The binder covers a surface with two parts: a helix that exposes phenylalanine, methionine and leucine among polar side chains, and a neighbouring stretch of strands and loops rich in small residues. This surface belongs to ferrous iron transport protein A from Celerinatantimonas, and the binder is a helical miniprotein of 88 residues.

Target sequence: MTNQATQTGAPQTIKQMQLGNQAVIIKINGTFQQIQRIQMLGLRKGGHIKVVHGPGRRGAVVQSGGARIALGKEIIEQIEVTPINVQEDQTR

Starting binder sequence: QDLSDKELKELFKRVVEKVVREHPDPASPQFSKMADHFHSREDILRRLLERNKGRSPEEVLEEFVREVFQEQAKLFREFEEEDEEESQ

Here is the predicted structure of the unmutated complex.
């Protein structure tokens, strides 16, 4: 059983994250063009992200693979994630 | 228009470098890194080329990369403007 603060019964989106939180992408929704653009920038199912700006009315900025990626207000509602408990890297 | 993986990687790198050179914005370092991770983008680029048969692969890729880069640069500027407004 995990101690992560995850929402049960519904997917969490990037818009529901808090500044500084990390997560793993589980699904990217949207039109074909939206998904192509997001994946081109390096975001994909299983990818690790950290919120470094927002989320807010204009969207959010996430960090992935050492690069910052700006996401508009509609896109942050379309990317489903599972939060990561950073303290799990300190397990003993 | 059946490019090899090597030809597609080289074309993509050239296109990214051109777009970055023309638009020295906050997104430019990220776009320079995109060419280094080509394998994670190959199938996206091939599908894009398949949907645009009869057009030059360079023109198709440049149009797409430019649109993605310009959207990123616009968003970063909007976030910078928002931060400045909140600071005043």
């Amino acid at each position: 059983m995990t101690n992560q603060a995850t929402q049960t019964g519904a997917p969490q989106t990037i818009k529901q994250m808090q500044l500084g939180n990390q997560a793993v992408i589980i699904k990217i929704n949207g039109t074909f063009q939206q998904i192509q653009r997001i994946q081109m920038l390096g975001l994909r199912k299983g990818g690790h992200i950290k919120v470094v700006h927002g989320p807010g009315r204009r969207g959010a900025v996430v960090q992935s693979g050492g690069a910052r990626i700006a996401l508009g207000k509609e896109i942050i509602e379309q990317i489903e994630v599972t939060p990561i408990n950073v303290q799990e890297d300190q397990t003993r | 228009q059946d490019l090899s993986d090597k030809e597609l990687k080289e074309l993509f790198k050239r296109v990214v470098e051109k777009v970055v050179r023309e638009h020295p914005d906050p997104a430019s370092p990220q776009f320079s890194k995109m060419a280094d991770h080509f394998h994670s983008r190959e199938d996206i680029l091939r599908r894009l080329l398949e949907r645009n048969k009869g057009r030059s692969p360079e023109e198709v890729l440049e149009e797409f990369v430019r649109e993605v880069f310009q959207e990123q640069a616009k968003l970063f500027r909007e976030f910078e403007e928002e931060d400045e407004e909140e600071s005043q």

Every structure and outcome here is a computed prediction, unconfirmed by experiment. Each candidate makes one change to the working design, the best binder so far, and is compared with it.

## Lys33 to leucine

What happens with leucine in place of Lys33, on the binder's second helix? The candidate scores level with the starting design, which stays in place. The lysine hydrogen-bonds to the backbone of target Gly66, while leucine finds no lasting partner, so that bond appears to be worth little.

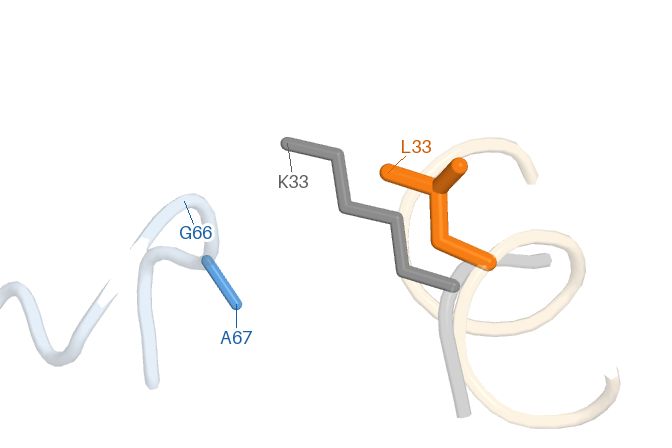
Leucine (orange) in place of binder Lys33 (gray), with target Gly66 and Ala67 in blue. In every panel, a dashed line is a polar contact in that particular model; only those that persist from model to model count as bonds in the text.

## Arg47 to histidine

Does histidine in place of Arg47, on the binder's third helix, make a difference? Predicted affinity is essentially unchanged, and arginine stays. Arginine only grazes target Phe32 and Gln39, whereas histidine rests against Phe32. A closer contact need not make a better design.

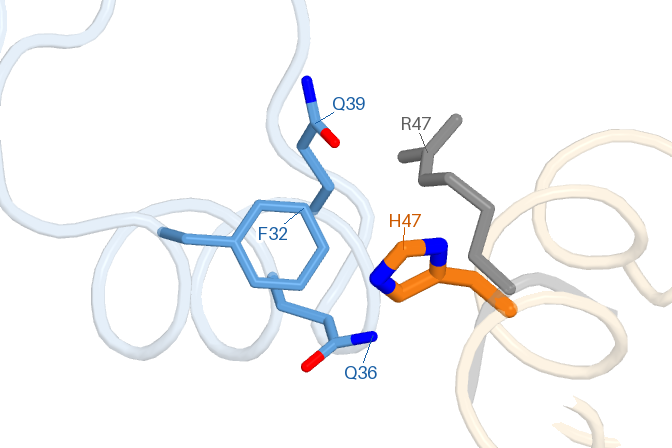
Histidine in place of binder Arg47, with target Phe32, Gln36 and Gln39.

## Gln72 to tyrosine

How does the binder's fourth helix take tyrosine in place of Gln72? This candidate scores far below the working design. Glutamine lies against target Leu41 and Ala70 and hydrogen-bonds to the Ala70 backbone. The bulky ring may not fit there, but the modelled pose is too uncertain to tell.

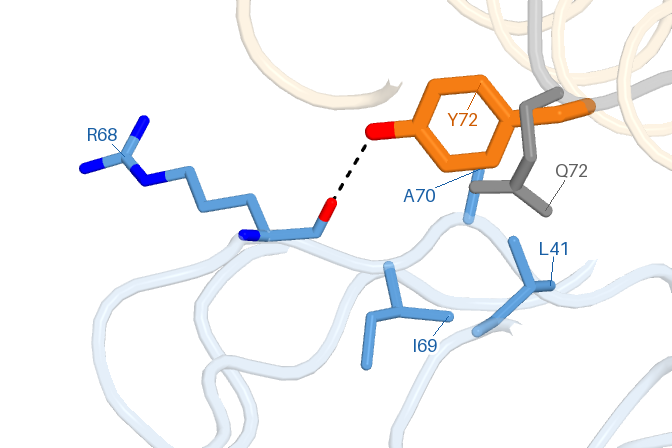
Tyrosine in place of binder Gln72, with target Leu41, Arg68, Ile69 and Ala70.

## Arg47 to tyrosine

What about tyrosine in place of the binder's Arg47? Predicted affinity decreases. Tyrosine meets target Phe32, as histidine does harmlessly, so the cost may come from shifts elsewhere. Binder Phe38 gains contact with target Met40 and Leu41, but binder Met34 leaves Met40, binder Arg41 loses its bond to the Met40 backbone, and binder Phe76 leaves target Ile69.

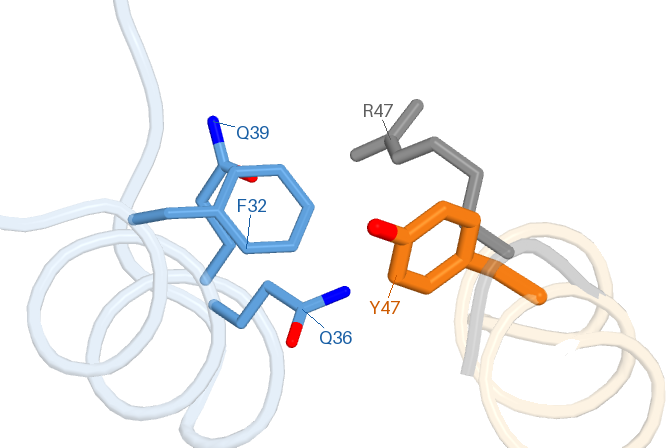
Tyrosine in place of binder Arg47, with target Phe32, Gln36 and Gln39.

## Arg51 to tyrosine

One turn along the binder's third helix, what does tyrosine in place of Arg51 do? Predicted affinity increases greatly, and this candidate becomes the working design. Both side chains lie against target Phe32, but an aromatic ring plausibly matches it better than a flexible, charged chain. Binder Arg47 also gains a hydrogen bond to target Gln36, which may contribute.

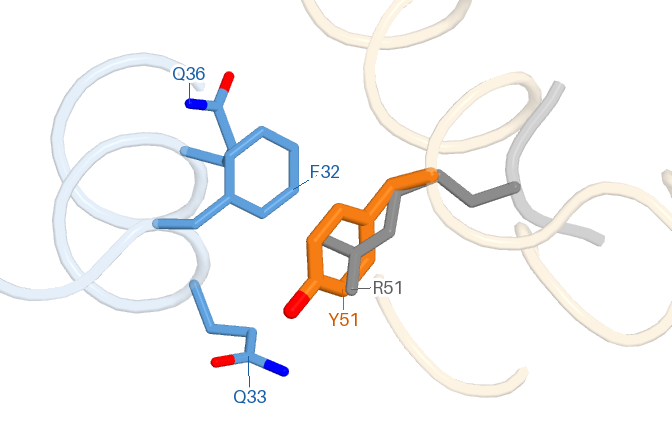
Tyrosine in place of binder Arg51, with target Phe32, Gln33 and Gln36.

## Arg47 to glutamine

With Tyr51 now in the binder, how does glutamine in place of Arg47 fare? It scores far below the working design. Arginine here leans on target Phe32 and hydrogen-bonds to target Gln36 and Gln39, while the shorter glutamine only brushes Phe32 and Gln36. The neighbouring change seems to have given arginine's reach a use.

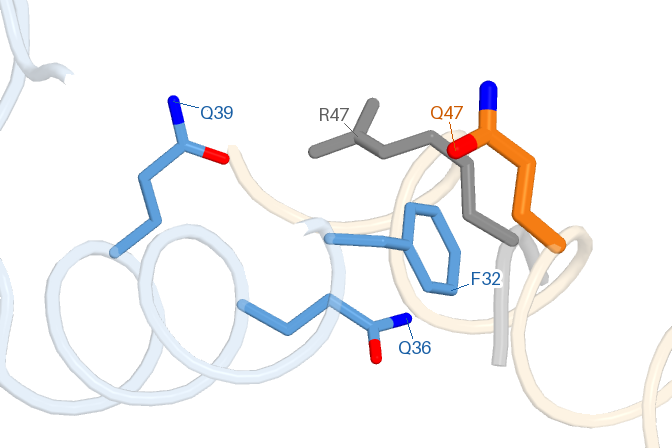
Glutamine in place of binder Arg47, with target Phe32, Gln36 and Gln39.

## Ile44 to leucine

Does it matter if the binder's third helix carries leucine in place of Ile44? Predicted affinity decreases sharply. Isoleucine touches target Gln36, Gln39 and Met40, and leucine keeps only Gln39. Binder Met34 also moves from target Met40 to Leu41, and binder Arg47 loses its bond to Gln36. Since the two side chains are isomers, the position of the branch probably decides the fit.

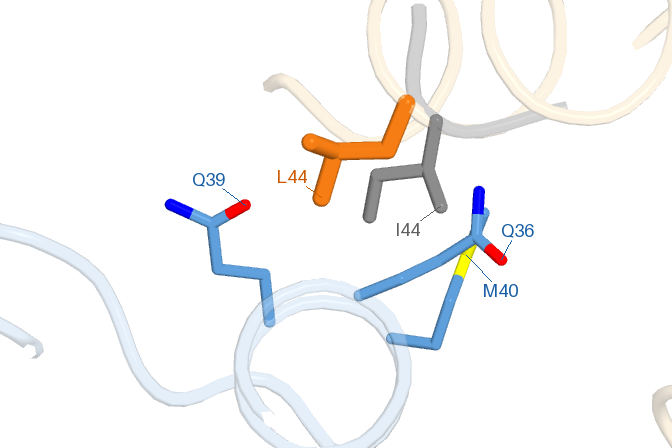
Leucine in place of binder Ile44, with target Gln36, Gln39 and Met40.

## Lys33 to alanine

What follows from alanine in place of the binder's Lys33? The two designs score about the same, and lysine is kept. In the current working design lysine has no steady hold on the target, and neither does alanine, so trimming the side chain seems to remove nothing useful.

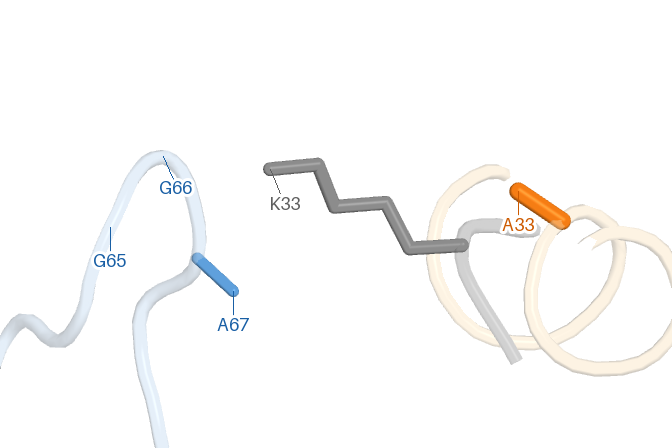
Alanine in place of binder Lys33, with target Gly65, Gly66 and Ala67.

## Arg41 to methionine

How does methionine in place of Arg41, on the binder's third helix, compare? The candidate scores far lower. Methionine still touches target Met40, but its side chain cannot donate arginine's hydrogen bond to that residue's backbone. Binder Ile44 also loses Met40, and binder Arg47 loses its bonds to target Gln36 and Gln39, suggesting that the backbone bond helps seat the whole helix.

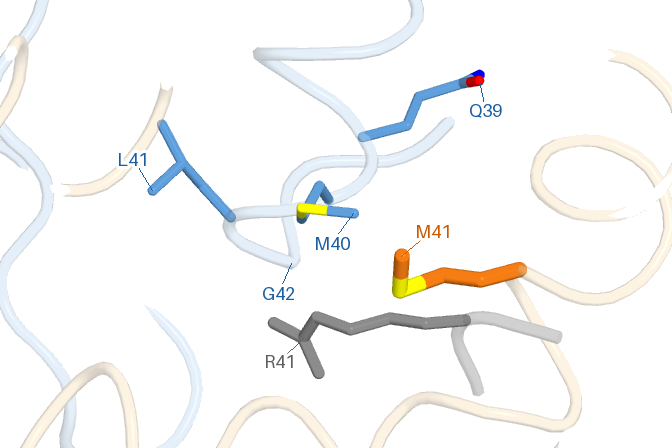
Methionine in place of binder Arg41, with target Gln39, Met40, Leu41 and Gly42.

## Lys33 to proline

And proline in place of the binder's Lys33? Predicted affinity decreases. Lysine has no regular partner and proline merely skims target Ala67, so contacts explain little. Given that leucine and alanine are tolerated here, the likely cause is proline's tendency to distort a helix.

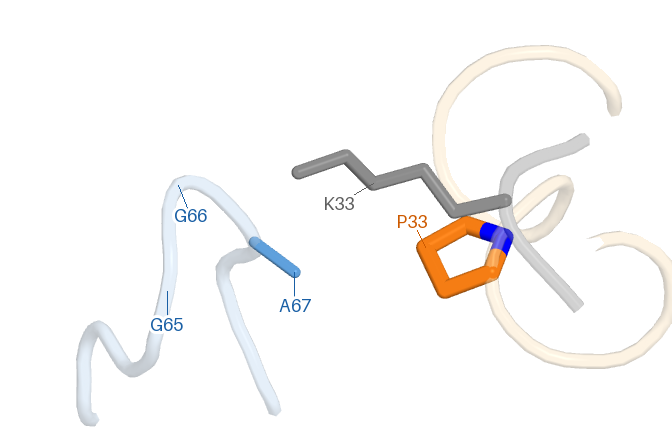
Proline in place of binder Lys33, with target Gly65, Gly66 and Ala67.

## Phe79 to asparagine

What is the effect of asparagine in place of Phe79, on the binder's fourth helix? It scores below the working design. The ring spreads across target His53, Arg58, Gly59, Ala60, Val61 and Ala70, whereas asparagine reaches only His53 and Val61. New hydrogen bonds, from asparagine to His53 and from binder Glu82 to the backbone of target Arg57 and Arg58, apparently cannot repay the lost packing.

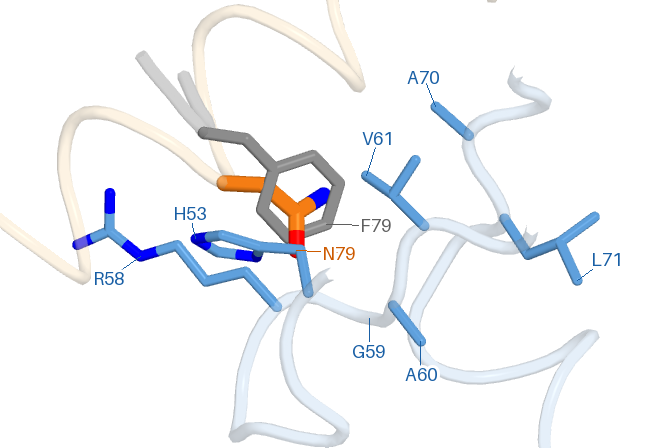
Asparagine in place of binder Phe79, with target residues including His53, Arg58, Val61 and Ala70.

## Phe12 to isoleucine

On the binder's first helix, what comes of isoleucine in place of Phe12? Predicted affinity holds steady, and the change is not carried forward. Phenylalanine touches target Met40 and isoleucine does not. Among other shifts, binder Met34 leaves Met40 while binder Phe38 arrives there, perhaps standing in for the missing ring.

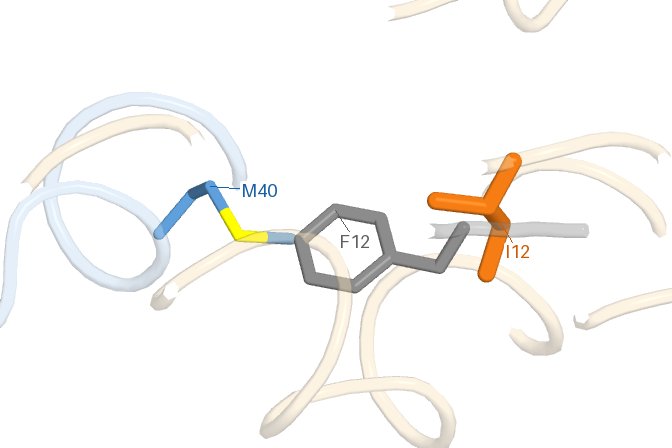
Isoleucine in place of binder Phe12, with target Met40.

## Phe79 to aspartate

Where does aspartate in place of the binder's Phe79 leave the design? Predicted affinity decreases. Aspartate touches and hydrogen-bonds to target His53 but gives up the rest of the ring's footprint. As with asparagine, a small polar group seems a poor exchange for a broad nonpolar face.

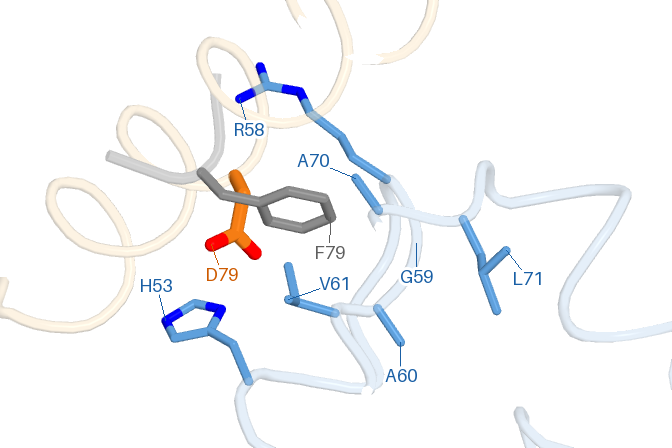
Aspartate in place of binder Phe79, with target residues including His53, Arg58, Val61 and Ala70.

## Gln72 to valine

How does the binder do with valine in place of Gln72? It scores far below the working design. Valine hardly reaches target Leu41 and cannot make glutamine's bond to the backbone of target Ala70. Nearby, binder Val68 loses Leu41, and binder Phe76 loses target Val61 and Arg68. Together with the tyrosine result, this suggests a site suited to a slender side chain with a polar tip.

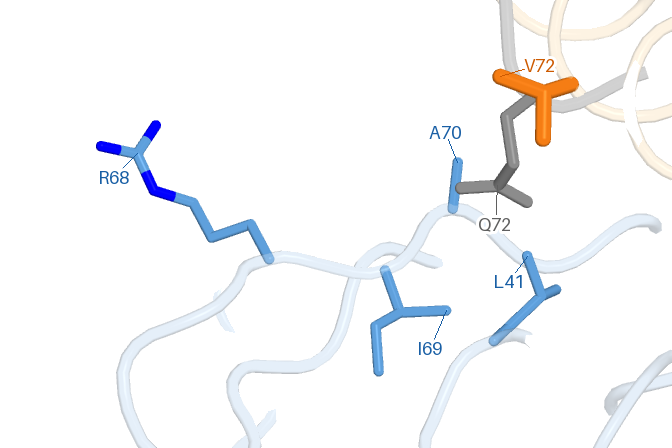
Valine in place of binder Gln72, with target Leu41, Arg68, Ile69 and Ala70.

## Glu67 to arginine

What does arginine in place of Glu67 bring to the binder's fourth helix? A decrease in predicted affinity. Glutamate forms a salt bridge with target Arg37, and the change sets a positive charge beside it instead, probably adding repulsion. Binder Arg47 also loses its bonds to target Gln36 and Gln39, and binder Leu48 parts from Gln36.

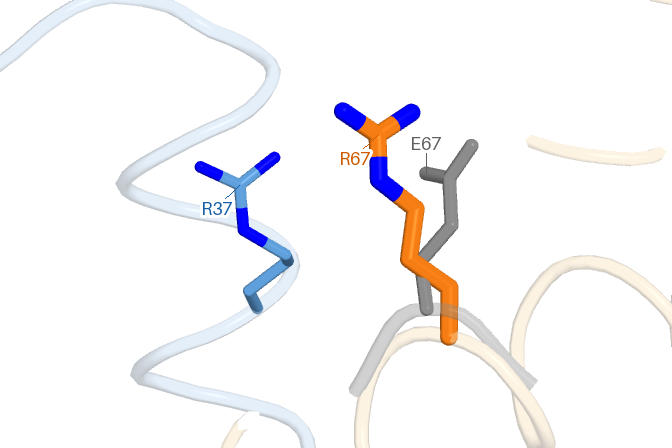
Arginine in place of binder Glu67, with target Arg37.

## Asp83 to glutamate

Near the end of that binder helix, does glutamate in place of Asp83 alter anything? The candidate scores on a par with the working design, so aspartate stays. Both acids hydrogen-bond to target His53, and the longer one also rests against it, to no evident benefit.

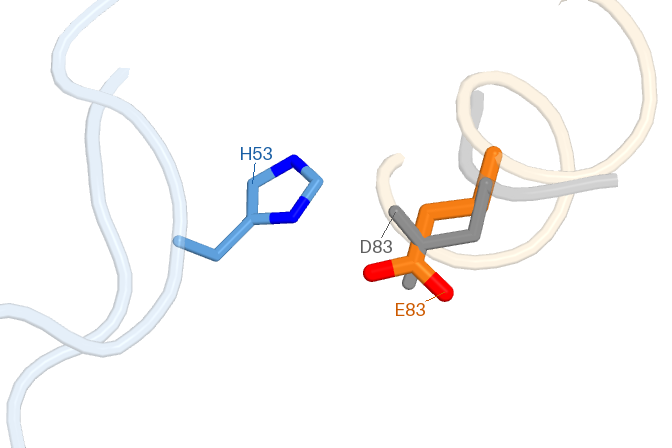
Glutamate in place of binder Asp83, with target His53.

## Gln30 to glutamate

What if the binder's second helix has glutamate in place of Gln30? Predicted affinity decreases steeply. Glutamine scarcely meets target Arg68, while glutamate lies against it and bonds to its backbone, so the local contacts do not explain the loss. The interface may be pulled out of position: binder Met34 and Arg41 stop packing against target Met40, and binder Ile44 leaves target Gln36, although binder Phe38 gains Met40.

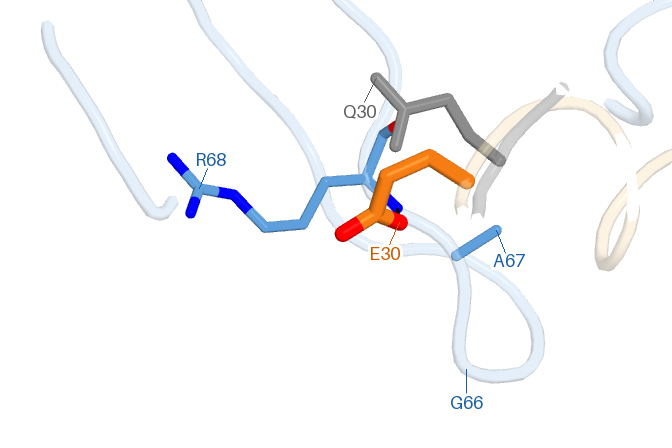
Glutamate in place of binder Gln30, with target Gly66, Ala67 and Arg68.

## Val65 to leucine

How does leucine in place of Val65, on the binder's fourth helix, turn out? It scores above the working design and replaces it, with Tyr51 retained. Valine makes no lasting contact with the target, but leucine, one carbon larger, reaches target Met40. It probably helps complete the nonpolar enclosure around that methionine.

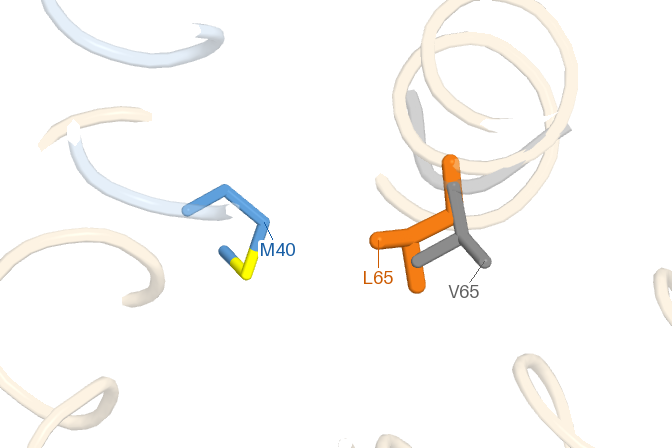
Leucine in place of binder Val65, with target Met40.

## Ile44 to leucine, alongside Leu65

Now that the binder carries Leu65, what does leucine in place of Ile44 do? The candidate scores far below the working design. This time leucine keeps isoleucine's contacts with target Gln36, Gln39 and Met40, yet binder Arg47 loses target Phe32 and its bonds to both glutamines. Both leucine candidates disturb Arg47, which hints that isoleucine's shape helps position this neighbour.

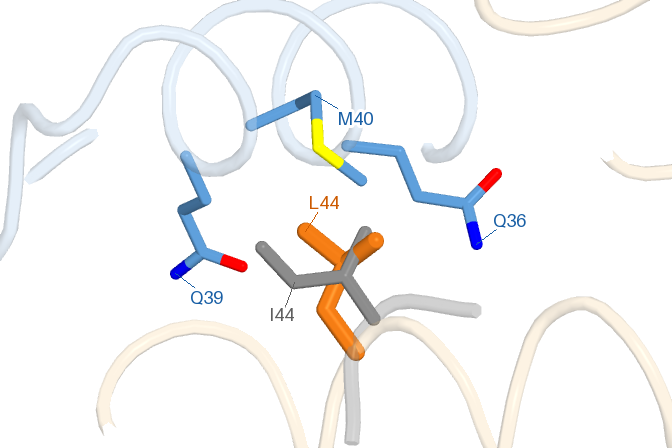
Leucine in place of binder Ile44, with target Gln36, Gln39 and Met40.

## What the target wants

The best design has tyrosine in place of Arg51 and leucine in place of Val65. It scores far above the starting binder, and its interface is predicted with confidence.

Final binder sequence: QDLSDKELKELFKRVVEKVVREHPDPASPQFSKMADHFHSREDILRRLLEYNKGRSPEEVLEEFLREVFQEQAKLFREFEEEDEEESQ

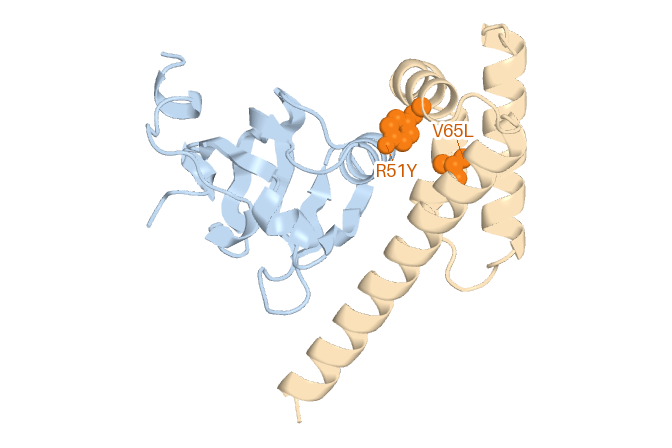
The final complex, with the target pale blue, the binder pale orange, and binder Tyr51 and Leu65 as orange spheres.

On the target's helix, the predictions favor surrounding Met40 with nonpolar binder side chains, including isoleucine at 44 and leucine at 65, supported by Met34, Leu45 and Phe64. They favor tyrosine at binder position 51 against target Phe32. Around this packing they prefer specific polar partners: binder Arg41 for the backbone of target Met40, binder Arg47 for target Gln36 and Gln39 once Tyr51 is present, and binder Glu67 for target Arg37.

On the strands and loops, they favor glutamine at binder position 72, bonded to the backbone of target Ala70, and phenylalanine at 79, covering target Val61 and Ala70 alongside binder Phe76. Binder positions 12 and 83 tolerate the conservative changes tried, and 33 accepts leucine or alanine.

The predictions argue against proline at binder position 33, leucine at 44, small polar residues at 79, a positive charge at 67, and giving up the backbone hydrogen bonds made from 41 and 72. They also disfavor glutamate at 30 and tyrosine at 47, where a new local contact comes with the loss of established ones elsewhere.